# A minibinder against the NanR helix-turn-helix domain

The starting design was a 93-residue minibinder that laid two helices against the GntR-type helix-turn-helix domain of NanR, a transcriptional repressor from Enterobacter sp.

Target sequence: KKLSDMVEEELEQMIRRQEFAQGEQLPSERELMEFFNVGRPSVREALAALKRKGLVQINNGERARVSMP

Starting binder sequence: GVEEEIRRIIRRMERNIRRILRSARRYLRREYRRALREIEEALGGSEAGEEARAEARRRYLRVTRAIGRRIVRFNIEVALMEIEEALEEAAAQ

Predicted starting complex, target first:
Amino acid sequence: KKLSDMVEEELEQMIRRQEFAQGEQLPSERELMEFFNVGRPSVREALAALKRKGLVQINNGERARVSMP
Amino acid sequence: GVEEEIRRIIRRMERNIRRILRSARRYLRREYRRALREIEEALGGSEAGEEARAEARRRYLRVTRAIGRRIVRFNIEVALMEIEEALEEAAAQ
């Protein structure tokens, strides 16, 4: 089981439980690395997976944001 | 031996949890203070502003507690995976 899968699962639960609200920016990649004590590749892989699921939006130059309904 | 390796994994997990909780609390407090400044700028001392600040405080406390619990659970899960791997390696030797 990869660390990126675990990070993805935790972030998904935070979104589902509205610990990060719809439309809200997530912490930066650096902050997420600290929160999960993982490397940047794991965070980026998790965020990419969440984007593919439609749970977050990633715009250039901005922190990832929880998708609106 | 493996017992000492397991002890090292647990100690590292405990240090990581304390460090990460401090970092997460700093982040959440910073975001909360930012929300309060935005409410003050938009609504000032109005009744709507007072209600918005009270709601922001309730959300901040709720989210801080919830994220804290997730950080603890996540790090325990990672440590358990490391312990399982250590036990498997010891059994293979």

All structures and binding outcomes here were predicted by computer, not measured.

On binder helix 1, Ile20, Ala24 and Tyr27 gathered around target Phe35, while Arg30 paired with target Glu31. On helix 2, Phe74 rested against target Met6, Val7, Glu10 and Phe36, and Arg59, Arg70 and Arg73 formed salt bridges to target glutamates. Residues below belong to the binder unless marked as the target's.

## The aromatic surface around target Phe35 and Phe36

Round 1 put tryptophan in place of Tyr27 and methionine in place of Ile67, and was predicted to diminish binding. The larger ring kept tyrosine's packing against target Pro27, Glu31 and Phe35, reached target Phe20 and hydrogen-bonded to target Glu31. Met67 added target Met14. Elsewhere, Arg19 lost its hydrogen bond to target Asn37, but the contacts did not clearly explain the decline.

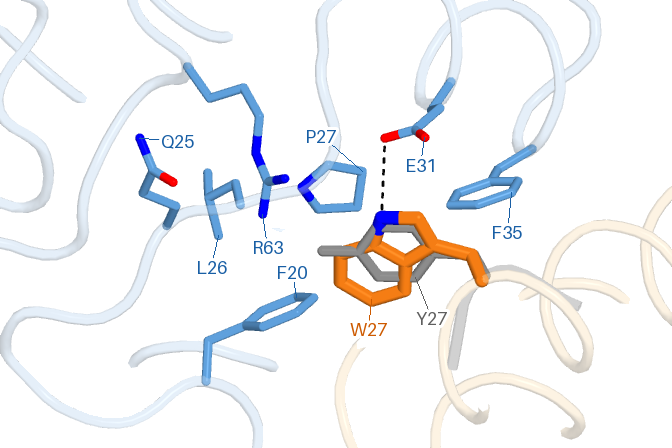
Tryptophan (orange) in place of Tyr27 (gray), with target residues in blue, including Phe20, Pro27, Glu31 and Phe35. Throughout, dashed lines are the polar contacts of just the one model drawn; the text counts only contacts that most of the models share.

Round 2 tried tryptophan in place of Tyr27 alone, which was predicted to diminish binding sharply relative to the starting design. This time the ring touched only target Phe20 and Pro27, so losing tyrosine's hold on target Glu31 and Phe35 may have been costly.

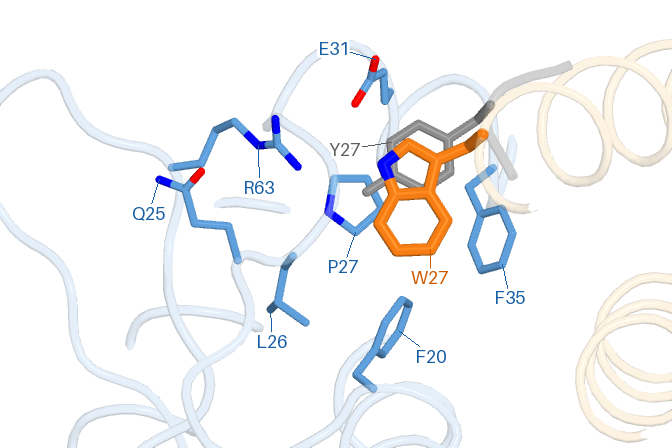
Tryptophan in place of Tyr27, beside target Phe20, Pro27, Glu31 and Phe35.

In round 3, tryptophan in place of Tyr27 came with glutamine in place of Asn75. The pair was predicted to boost binding and replaced the starting design as the current lead. Trp27 made the same contacts as in round 1. Gln75, one methylene longer than asparagine, hydrogen-bonded to the backbone of target Phe36, where Asn75 had no lasting partner. Since only this substitution separated rounds 2 and 3, glutamine made the difference alongside tryptophan, perhaps by steadying the pose.

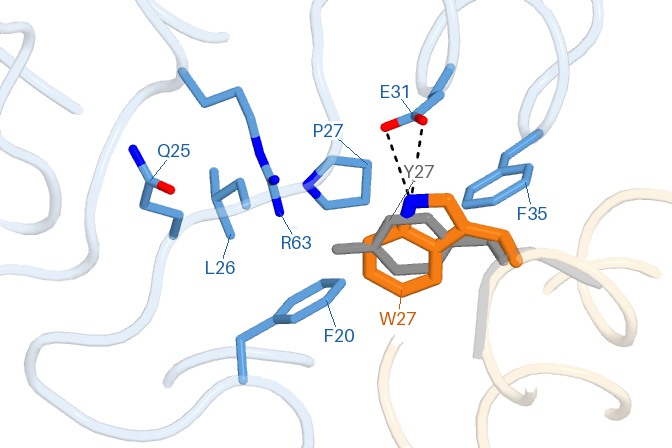
Tryptophan in place of Tyr27, near target Phe20, Pro27, Glu31 and Phe35.

Round 4 introduced methionine in place of Gly1 and asparagine in place of Gln75, together predicted to diminish binding greatly. Position 1 stayed out of the interface either way. Asn75 gave up the backbone hydrogen bond, and Arg30 lost its salt bridge. Given round 2, the shorter amide was the likelier cause.

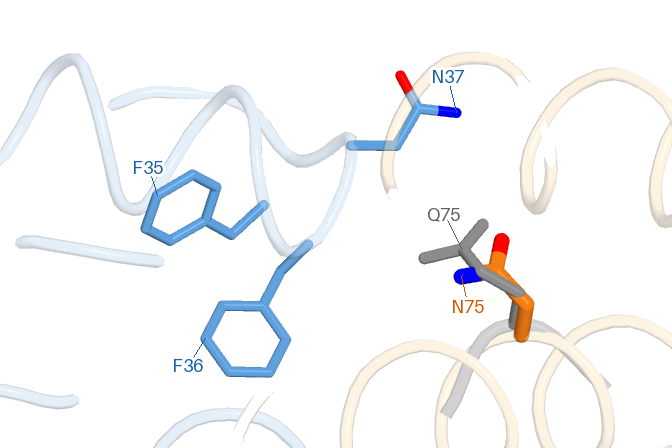
Asparagine in place of Gln75, beside target Phe35, Phe36 and Asn37.

Valine in place of Ala24 and lysine in place of Trp27, in round 5, were predicted to diminish binding steeply. Val24 still touched target Phe35. Lys27 formed a salt bridge to target Glu34 but made none of tryptophan's contacts, suggesting that a charge pair could not replace broad aromatic packing.

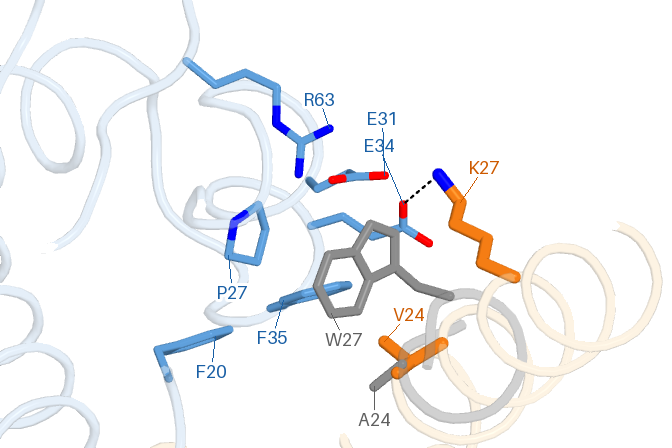
Lysine in place of Trp27 and valine in place of Ala24, with target Phe20, Pro27, Glu31, Glu34 and Phe35.

Round 6 combined alanine in place of Ile71 with tryptophan in place of Glu88, and was predicted to diminish binding. Ala71 settled against target Phe35, which isoleucine had only grazed, while position 88 remained uninvolved. Trp27 lost target Phe35 and Phe74 lost target Val38, so the smaller residue may have shifted the surrounding packing.

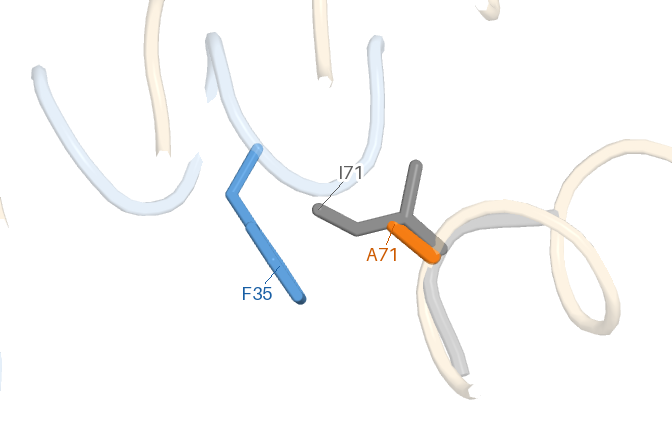
Alanine in place of Ile71, beside target Phe35.

With valine in place of Trp27 and glutamate in place of Phe74, round 7 was predicted to diminish binding severely. The binder could no longer be placed reliably on the target. Both helices had lost a large ring, and an acid at position 74 would probably suit the mostly nonpolar patch beside target Glu10 poorly. The two effects could not be separated.

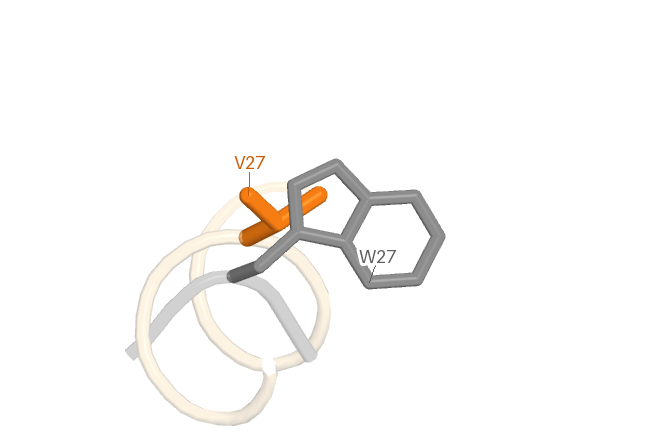
Valine in place of Trp27, with the old binder laid onto the new pose and no target residue near enough to draw.

## The face along target Met6, Glu10 and Met14

Round 8 placed arginine in place of Glu77 and was predicted to leave binding about unchanged, so the round 3 design remained the current lead. Glutamate had only brushed target Met6. Arginine packed against it and formed salt bridges to target Glu9 and Glu10, but also approached target Lys1, whose positive charge may have offset the gain.

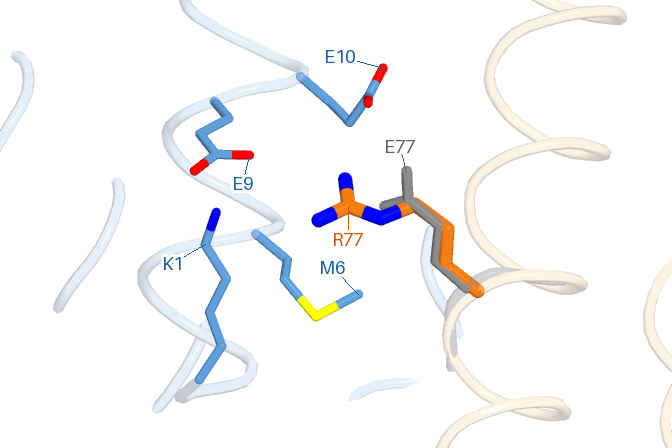
Arginine in place of Glu77, among target Lys1, Met6, Glu9 and Glu10.

Methionine in place of Ile67, the sole substitution of round 9, was predicted to boost binding slightly and was kept. Isoleucine had skimmed target Glu19 and Phe20, whereas methionine packed against target Met14 and Phe35. Its longer, unbranched chain probably reached this hydrophobic surface more easily.

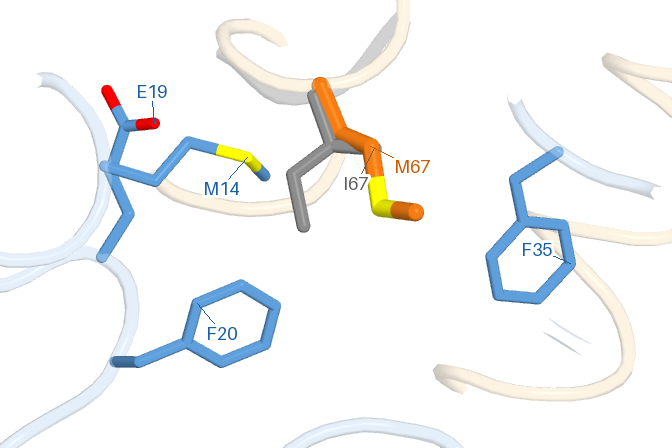
Methionine in place of Ile67, with target Met14, Glu19, Phe20 and Phe35.

Round 10 brought glycine in place of Ile20 and arginine in place of Glu77. Together they were predicted to boost binding, and both entered the current lead. Gly20 surrendered most of isoleucine's contact with target Phe35, while Arg77 again paired with target Glu9 and Glu10. Ser23 now met target Phe35, Asn16 met target Asn37, and Met67 added target Phe20. Arginine alone had been neutral earlier, so removing bulk may have let helix 1 settle, though glycine was never tested alone.

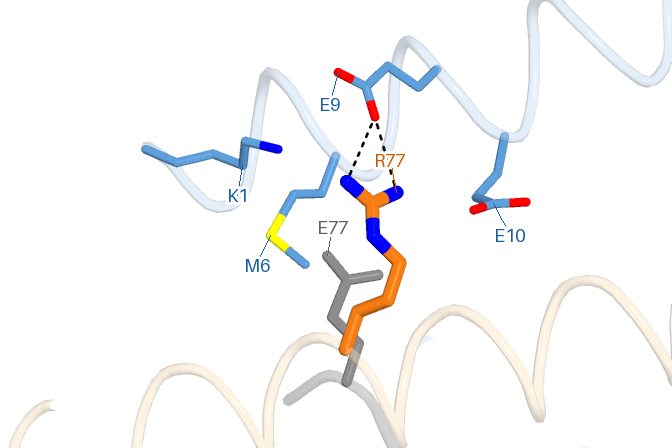
Arginine in place of Glu77, near target Lys1, Met6, Glu9 and Glu10.

## The polar rim of the interface

In round 11, leucine in place of Arg19 and tryptophan in place of Ser23 were predicted to make little difference to binding, and neither was kept. Leu19 lost a glancing contact with target Asn37. Trp23 lay against target Glu34 and Phe35 but lacked serine's hydrogen bond to that glutamate, possibly an even trade.

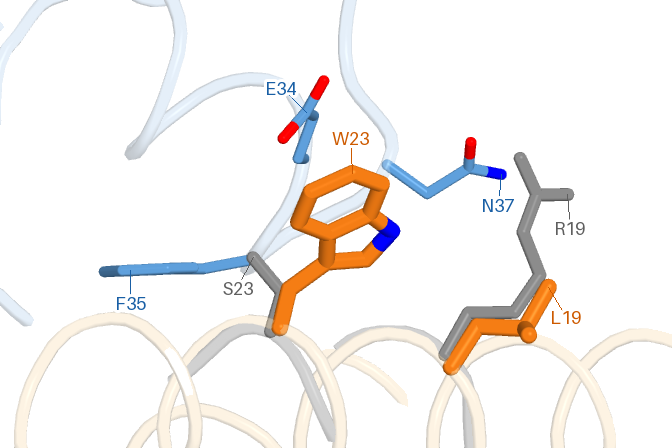
Tryptophan in place of Ser23 and leucine in place of Arg19, beside target Glu34, Phe35 and Asn37.

Round 12 used tyrosine in place of both Arg59 and Met81. This was predicted to boost binding slightly, and both were carried forward. Arg59 had bonded to the backbone of target Glu19 and formed a salt bridge with target Glu24. Tyr59 instead bonded to the backbone of target Ala21 and packed against target Ala21 and Glu24. Tyr81 rested on target Lys1 and Met6, which methionine had scarcely reached. Either ring may have helped by covering an edge of the site.

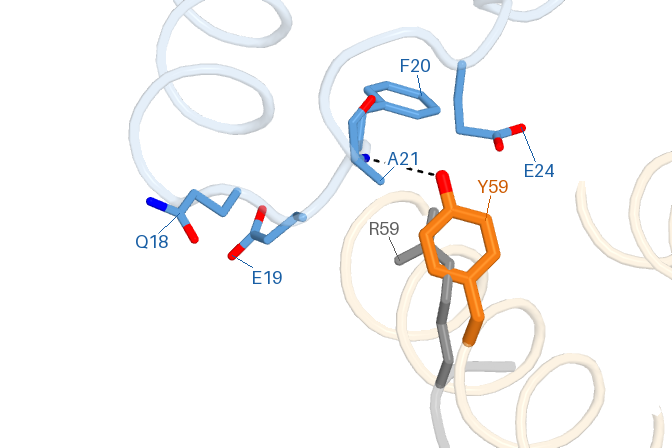
Tyrosine in place of Arg59, with target Glu19, Phe20, Ala21 and Glu24.

Glutamine in place of Arg69 and tyrosine in place of Arg70 followed in round 13, and were predicted to diminish binding. Tyr70 preserved the packing against target Glu10, Gln13 and Met14, and replaced a like-charge encounter with target Arg17 by a hydrogen bond. However, both arginines' salt bridges to target Glu19 disappeared, as did Arg70's to target Glu10, which probably outweighed that relief.

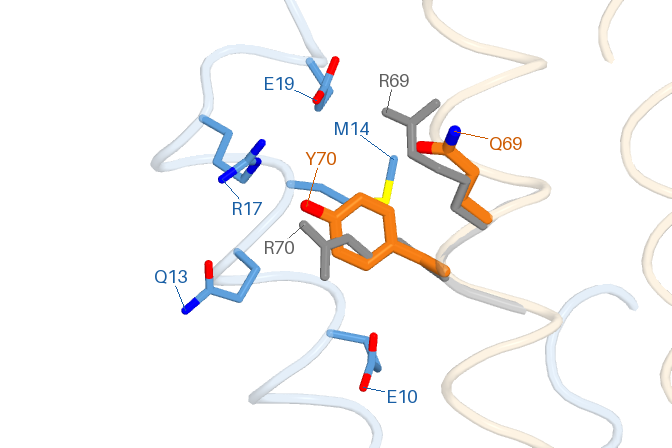
Tyrosine in place of Arg70 and glutamine in place of Arg69, with target Glu10, Gln13, Met14, Arg17 and Glu19.

Round 14, with lysine in place of Val63 and tyrosine in place of Arg77, was predicted to diminish binding slightly. Lys63 kept valine's contact with target Phe20 and added a salt bridge to target Glu24. Tyr77 made only faint contacts, and losing arginine's pairing with target Glu9 and Glu10 may have cost more than lysine supplied.

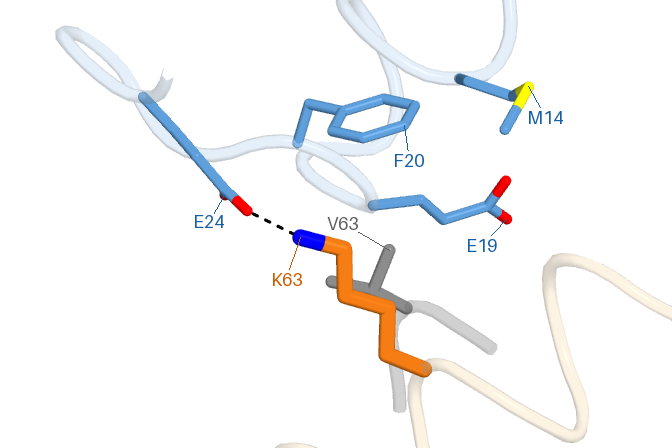
Lysine in place of Val63, near target Met14, Glu19, Phe20 and Glu24.

## The whole interface

The round 12 design was the best overall and was predicted to bind far better than the start. It carried Gly20, Trp27, Tyr59, Met67, Gln75, Arg77 and Tyr81.

Final binder sequence: GVEEEIRRIIRRMERNIRRGLRSARRWLRREYRRALREIEEALGGSEAGEEARAEARRYYLRVTRAMGRRIVRFQIRVALYEIEEALEEAAAQ

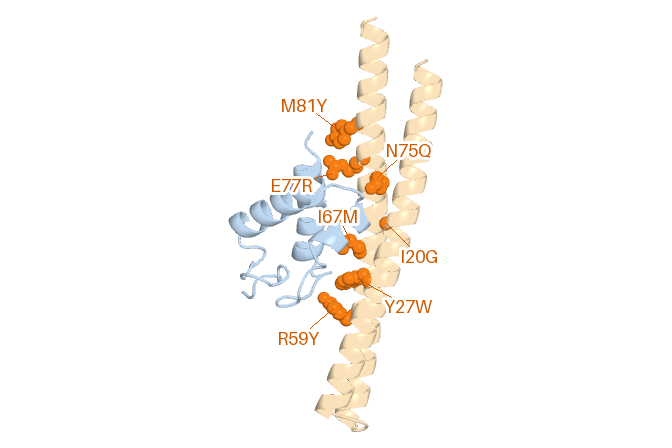
The final complex, with the target pale blue, the binder pale orange and side chains that differ from the start as orange spheres.

The predictions favored a hydrophobic center: an aromatic ring at position 27 over target Pro27 and Phe35, flexible Met67 among target Met14, Phe20 and Phe35, and Phe74 against target Met6, Val7 and Phe36. Tryptophan at 27 was favored only alongside Gln75, which reached the target backbone. Around that center, the preferred design set arginines at 69, 70, 73 and 77 against target Glu9, Glu10 and Glu19. Glycine at 20 and tyrosines at 59 and 81 were supported only as parts of paired substitutions.

The predictions went against designs that stripped the rings from 27 and 74, shortened Gln75 or Ile71, or removed arginines facing the acidic patch, although each involved more than one substitution. An added salt bridge did not by itself guarantee stronger predicted binding.